# Mutations in a nanobody against a cyanobacterial winged helix-turn-helix domain-containing protein

Target sequence: MARIKFIKSRGGLTTTERILQIIQENPKGLTLKSLKREINRPVSMLNICLKTLIQTKQIRVTVELNEDQIQKIYSCH

Starting nanobody (the binder, numbered sequentially): QVQLQESGGGLVQAGGSLRLSCAASGRTDGIDLIGWFRQAPGTEREFVAAIDWILDRTYYADSVKGRFTISIDKAKNTVYLQMNSLKPEDTAVYYCAAFAIIDVGNEGYYWGQGTQVTVSS

Computed backbone of the complex, before any changes:
């Protein structure tokens, strides 16, 4: 089956779907800070959406220590 | 700003237990990850355990898995580290550390002043 490639419009996606799209576009992964800059929603809303994506196994979380700074990295499976 | 205050350190014999507490105050609504690091004299600071503030997911260093348990009381803004089956190599200053994102796109890394844990053989 052939797929039609197109850029999804902002008006056609929920916040959770937009978050997943952004993570998919960044294969090295994203921090919550980077995600907040892309969507500009309250941290509480971003965390609820990320929780859903993690619970449904659409993304994964790794924890990294970078120069004595602990960070969560969100990436696709 | 977030302020972190550790307590519960002390001297204990090998095989014993201690419970560390870390009370968070100030701008705590943006905390993303909070946990514990430790540093023995002459070594680099090492990760011990962390908890995701929102998702309640826990992370442990291999050296403490099965012996240490991290937990959180969000109503008190306090994180606990239950340390069981303590060994002399657990002797260190234990630091509470937090990563937080403020609503204006700022981020911060916060550290407590540390609490000494000494495990005698």
């Amino acid at each position: 089956m052939a797929r039609i490639k197109f850029i999804k419009s902002r008006g056609g996606l929920t916040t959770t779907e937009r978050i997943l799209q952004i993570i998919q576009e960044n294969p090295k992964g994203l921090t919550l800070k980077s995600l907040k800059r892309e969507i500009n929603r309250p941290v509480s809303m971003l965390n609820i959406c990320l929780k859903t994506l993690i619970q449904t196994k659409q993304i994964r979380v790794t924890v990294e220590l970078n120069e004595d700074q602990i960070q969560k990295i969100y990436s696709c499976h | 700003q977030v302020q972190l205050q550790e307590s519960g350190g002390g001297l204990v014999q090998a095989g014993g237990s201690l419970r560390l507490s870390c009370a968070a105050s100030g701008r705590t609504d943006g905390i993303d990850l909070i946990g514990w690091f430790r540093q023995a004299p002459g070594t680099e600071r090492e990760f011990v355990a962390a908890i995701d503030w929102i998702l309640d997911r826990t992370y442990y260093a291999d050296s403490v898995k099965g012996r240490f348990t991290i937990s959180i009381d969000k109503a008190k803004n306090t994180v606990y580290l239950q340390m069981n089956s303590l060994k002399p190599e657990d002797t260190a200053v234990y630091y509470c550390a937090a990563f937080a994102i403020i609503d204006v796109g700022n981020e911060g890394y916060y550290w407590g002043q540390g609490t000494q844990v000494t495990v005698s053989s």

All structures and binding outcomes described here were computed, not measured.

## Val104Asp

Val104Asp, in CDR3, was predicted to be beneficial relative to the starting design, and this candidate became the parent. Neither valine nor aspartate made a persistent contact with the target, so the contacts did not explain the gain.

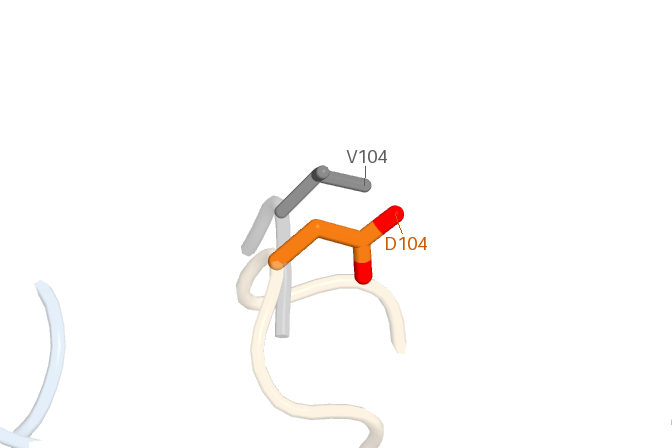
Val104Asp, with the old side chain gray and the new one orange; target residues, blue in the close-ups, are too distant to be drawn here. Dashes in these pictures mark polar contacts in a single prediction; the text counts only contacts that most of the models share.

## Ile54Tyr and Leu55Asp

Together, the CDR2 mutations Ile54Tyr and Leu55Asp were expected to hurt, and the parent was kept. Binder Ile54 had rested against target Asn47, whereas tyrosine only grazed target Lys51. Binder Leu55 had touched target Lys51 and Ile54; aspartate retained only the lysine, without a salt bridge. Reduced nonpolar contact with this helix may have been responsible, although the two mutations were not separated.

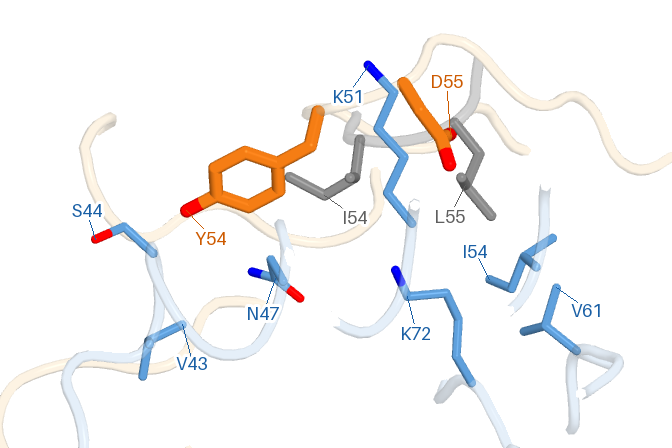
Ile54Tyr and Leu55Asp, with target residues including Asn47, Lys51 and Ile54.

## Gly105Asp

Gly105Asp, in CDR3, was predicted to be deleterious and was discarded. Glycine had lightly touched target Lys33 and Lys36. Aspartate formed a salt bridge with Lys36, but the pose shifted and the framework contacts were rearranged, with binder Phe47 leaving target Leu65 and Ile70 for Val63. The new charge pair apparently did not compensate for the disturbance.

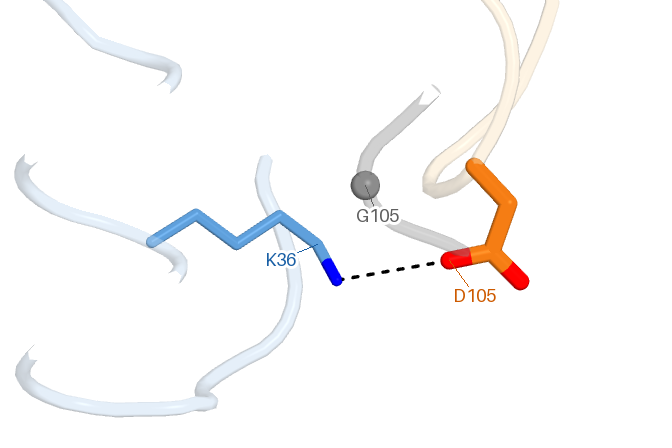
Gly105Asp, with target Lys36.

## Asn106Arg

The candidate carrying Asn106Arg was expected to help binding and became the new parent. Neither side chain at this CDR3 position engaged the target steadily. Nearby, however, binder Ile101 gained contact with target Lys33, while binder Asp103 met target Pro42 and formed a backbone-to-backbone hydrogen bond with target Val43. Binder Tyr109 lost a hydrogen bond to the backbone of target Ile70. The benefit was probably indirect, arising from a better-seated loop.

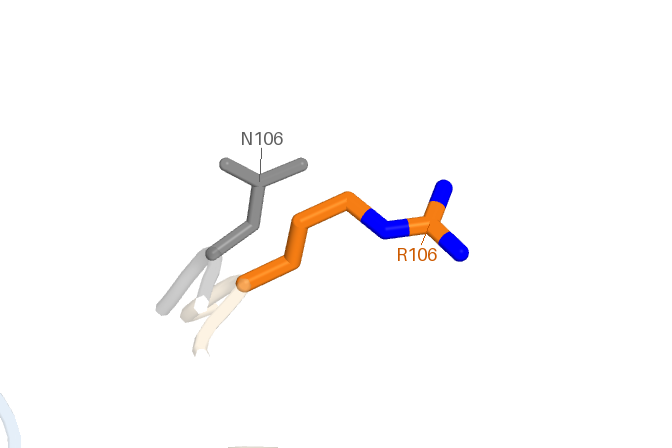
Asn106Arg, with no target residue near enough to be drawn.

## Asp32Tyr

Asp32Tyr, in CDR1, was predicted to be strongly harmful and was not retained. Aspartate had formed a salt bridge with Lys72 on a target strand. Tyrosine lay against that lysine but could not balance its charge, a likely cause of the decline. Binder Asp103 also lost its new contacts with target Pro42 and Val43.

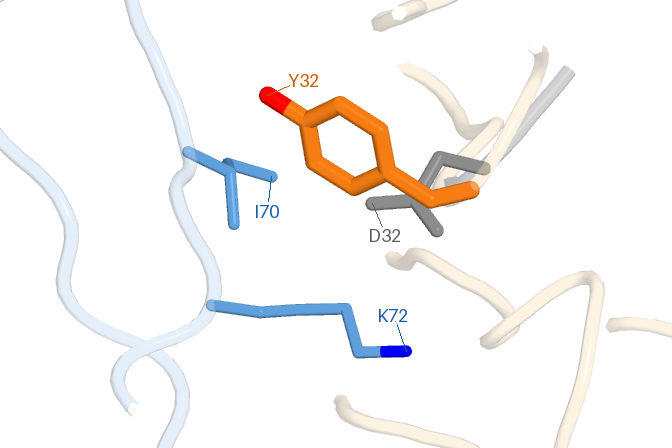
Asp32Tyr, with target Ile70 and Lys72.

## Phe99Leu

The prediction for Phe99Leu, in CDR3, was neutral, so the parent stood. Phenylalanine had just reached target Ile70, and leucine brushed Ile70, Gln71 and Lys72. Although binder Ile101 lost contact with target Lys33, the aromatic ring at this marginal site seemed dispensable.

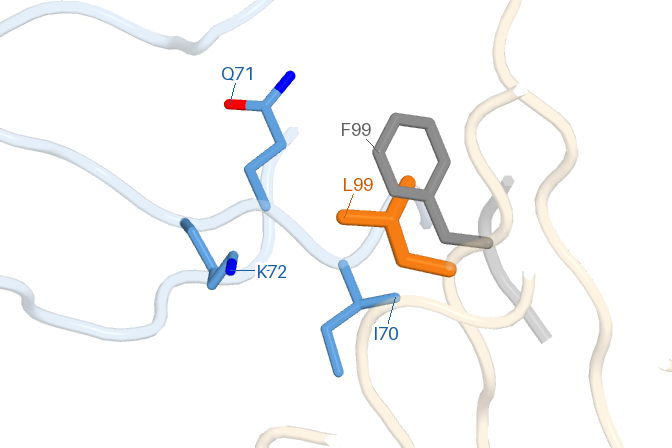
Phe99Leu, with target Ile70, Gln71 and Lys72.

## Asp103Gly

Asp103Gly was expected to hurt severely and was rejected. In the parent, this CDR3 aspartate lay against target Pro42, and its backbone hydrogen-bonded to target Lys36 and Val43. Its side chain bonded to the backbone of target Val43 and Ser44, and to the Ser44 side chain. Glycine held none of these contacts. A carboxylate suits the exposed amide groups at the start of a helix, and removing it probably released this part of the loop.

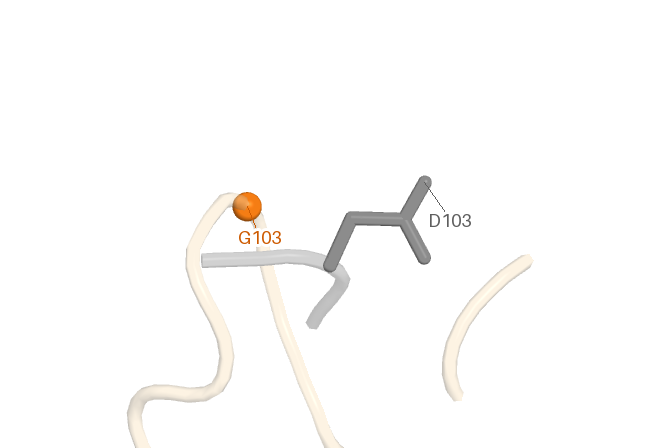
Asp103Gly, with the old binder overlaid on the new pose and no target residue close enough to be drawn.

## Asp52Val and Tyr109Phe

Combining Asp52Val in CDR2 with Tyr109Phe in CDR3 was predicted to be highly deleterious, and neither was kept. Binder Asp52 had made a second salt bridge with target Lys72, and binder Tyr109 had leaned on target Gln69. The candidate could not be placed reliably on the target, leaving its contacts unknown. Loss of the charge was a plausible cause, but the missing tyrosine hydroxyl could also have contributed.

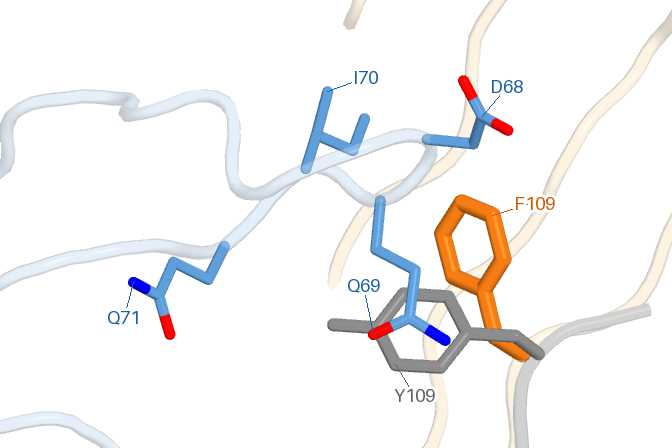
Tyr109Phe, with target Asp68, Gln69, Ile70 and Gln71.

## Asp32Ser

Asp32Ser was predicted to be harmful, and the parent remained in place. Serine replaced the salt bridge to target Lys72 with a hydrogen bond, and several contacts elsewhere lapsed, including that of binder Asp103 with target Pro42. The penalty was smaller than with tyrosine, suggesting that a small polar group only partly substituted for the charge.

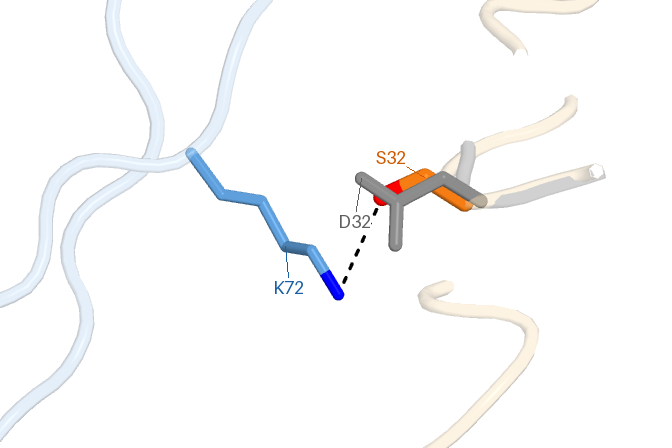
Asp32Ser, with target Lys72.

## Ile102Glu and Glu107Tyr

The CDR3 pair Ile102Glu and Glu107Tyr was predicted to be harmless, but brought no gain and was not adopted. Both residues at binder position 102 only skimmed target Val43. At position 107, tyrosine lay against target Lys33 as glutamate had. The starting design's salt bridge to that lysine was already absent in the parent, which may explain the tolerance.

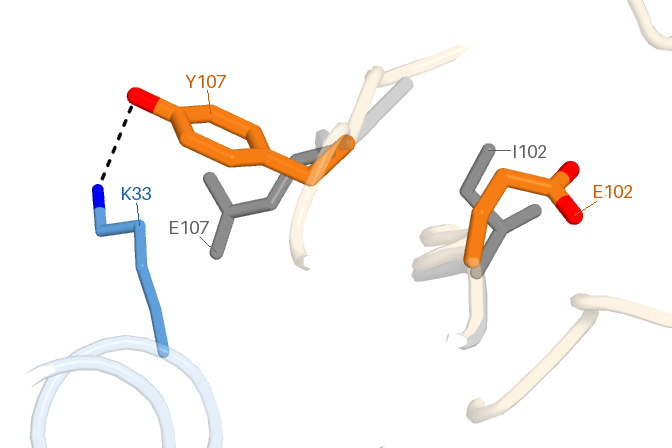
Ile102Glu and Glu107Tyr, with target Lys33.

## Gly105Ala

Gly105Ala was expected to hurt and was set aside. Alanine kept glycine's faint contacts with target Lys33 and Lys36, but not with Val43. Binder Asp103 meanwhile lost its contact with target Pro42 and its backbone bonds to target Lys36 and Val43. Since both alanine and aspartate were unfavorable at position 105, the loop probably relied on the small size or backbone freedom of glycine.

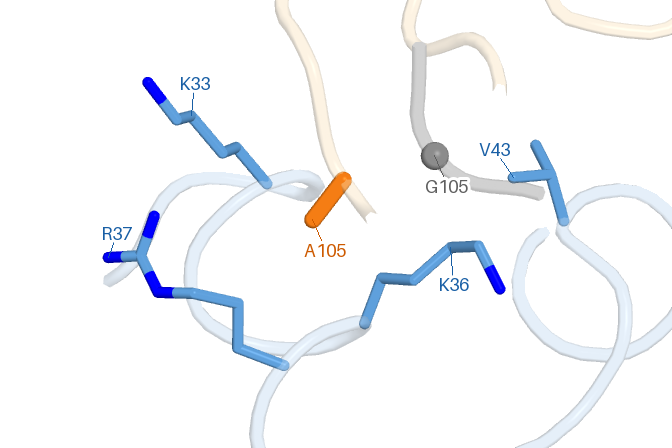
Gly105Ala, with target Lys33, Lys36, Arg37 and Val43.

## Trp53Gly and Phe99His

Trp53Gly in CDR2 and Phe99His in CDR3 were jointly predicted to be helpful, and both passed into the new parent. Binder position 53 had no lasting target contact before or after, and histidine, like phenylalanine, only grazed target Ile70. New contacts appeared elsewhere: binder Phe47, Tyr59 and Trp111 met target Val63, Val61 and Leu65, respectively. A closer fit to these hydrophobic strand residues may have produced the gain, which could not be assigned to either mutation alone.

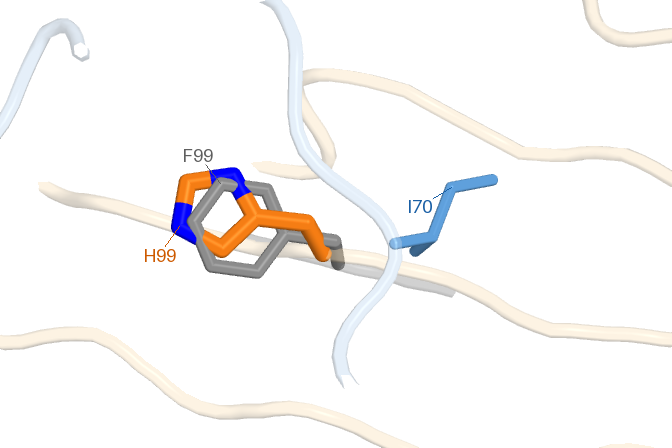
Phe99His, with target Ile70.

## Ile54Val

Shortening a CDR2 side chain with Ile54Val was predicted to be neutral, and the parent was unchanged. Valine preserved the contact with target Asn47, so the additional carbon of isoleucine appeared to contribute little.

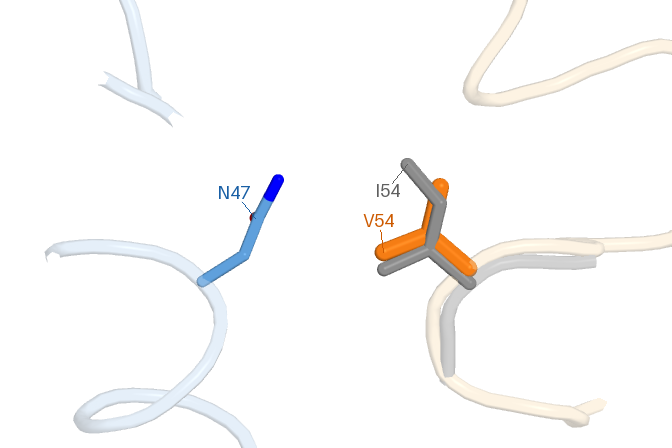
Ile54Val, with target Asn47.

## Asp103Ser

For Asp103Ser the predicted effect was deleterious, and aspartate was retained. Serine kept the backbone-to-backbone bond with target Val43 but lost the rest of the network around target Lys36, Pro42, Val43 and Ser44. The surviving bond may explain why the penalty was milder than with glycine, although the hydroxyl evidently could not replace the carboxylate.

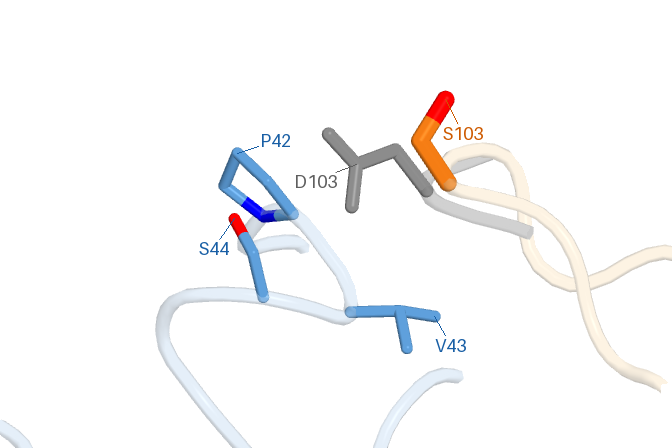
Asp103Ser, with target Pro42, Val43 and Ser44.

## Arg57Leu

Arg57Leu, in CDR2, was expected neither to help nor to hurt and was not carried forward. Arginine had rested on target Val61, whereas leucine only brushed target Ile54. Neither the positive charge nor that contact seemed essential.

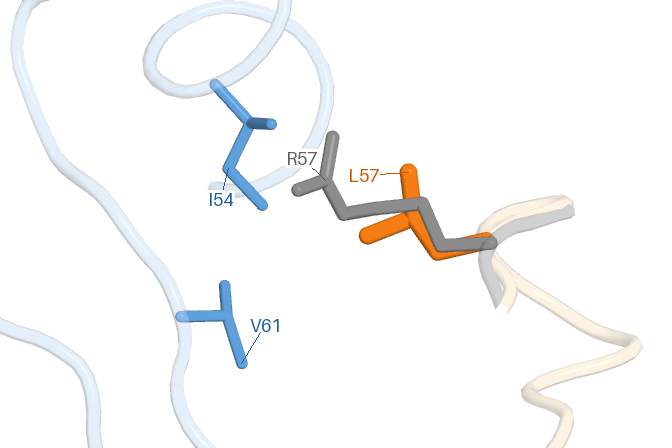
Arg57Leu, with target Ile54 and Val61.

## Asp52Glu

Asp52Glu was predicted to be harmless, without improving on the parent, which was kept. Glutamate maintained both the close contact and the salt bridge with target Lys72, although binder Ile54 lost touch with target Asn47. The site apparently accepted either length of acidic side chain.

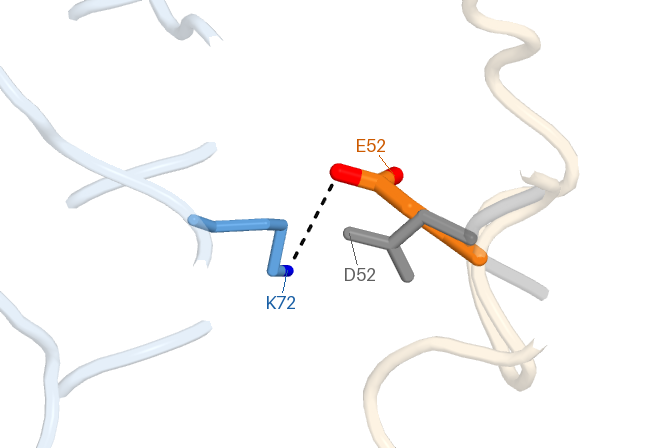
Asp52Glu, with target Lys72.

## Asp32Tyr and Ala98Tyr

Asp32Tyr combined with Ala98Tyr in CDR3 was predicted to be strongly deleterious, and both were dropped. Binder Tyr32 touched target Leu32 and Lys72 and hydrogen-bonded to target Tyr74, but the salt bridge was gone. Binder Tyr98 lacked even alanine's slight contact with target Ile70, and binder Arg45 lost its salt bridge with target Asp68. Asp32Tyr alone had been very harmful in an earlier parent, so it may have accounted for much of this result.

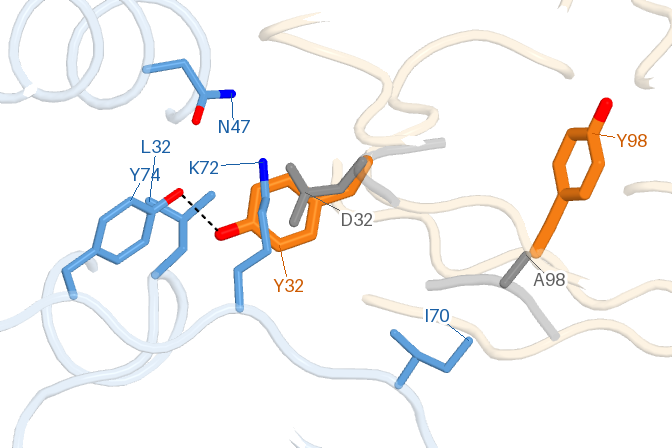
Asp32Tyr and Ala98Tyr, with target residues including Leu32, Ile70, Lys72 and Tyr74.

## Final design and target preferences

The best design carried Trp53Gly, Phe99His, Val104Asp and Asn106Arg. It was predicted to bind far better than the starting nanobody, with a confidently modelled interface.

Final sequence: QVQLQESGGGLVQAGGSLRLSCAASGRTDGIDLIGWFRQAPGTEREFVAAIDGILDRTYYADSVKGRFTISIDKAKNTVYLQMNSLKPEDTAVYYCAAHAIIDDGREGYYWGQGTQVTVSS

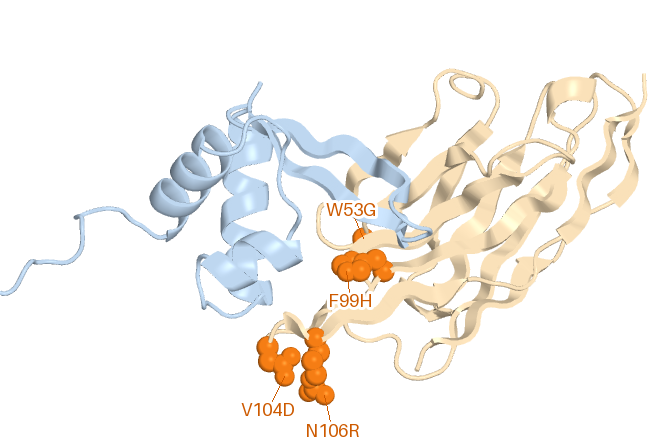
The final complex, with the target pale blue, the binder pale orange and the side chains that differ from the start shown as orange spheres.

None of the four retained residues made a firm target contact, so their effects were presumably indirect. The predictions favored two acidic anchors. One was a pair of carboxylates at target Lys72, supplied by binder Asp32 and by aspartate or glutamate at position 52. The other was binder Asp103, hydrogen-bonded to target Val43 and Ser44 and apparently supported by binder Gly105.

Around these anchors, the favored model covered target Val61, Val63, Leu65 and Ile70 with the nonpolar or aromatic binder residues Leu33, Phe37, Phe47, Tyr59 and Trp111, and paired binder Arg45 with target Asp68. Aliphatic side chains at binder positions 54, 55 and 101 met the target helices, while positions 57, 99, 102 and 107 tolerated the substitutions tried. The predictions argued against removing an anchoring carboxylate, adding a side chain at position 105, or replacing the aliphatic pair at 54 and 55 with tyrosine and aspartate.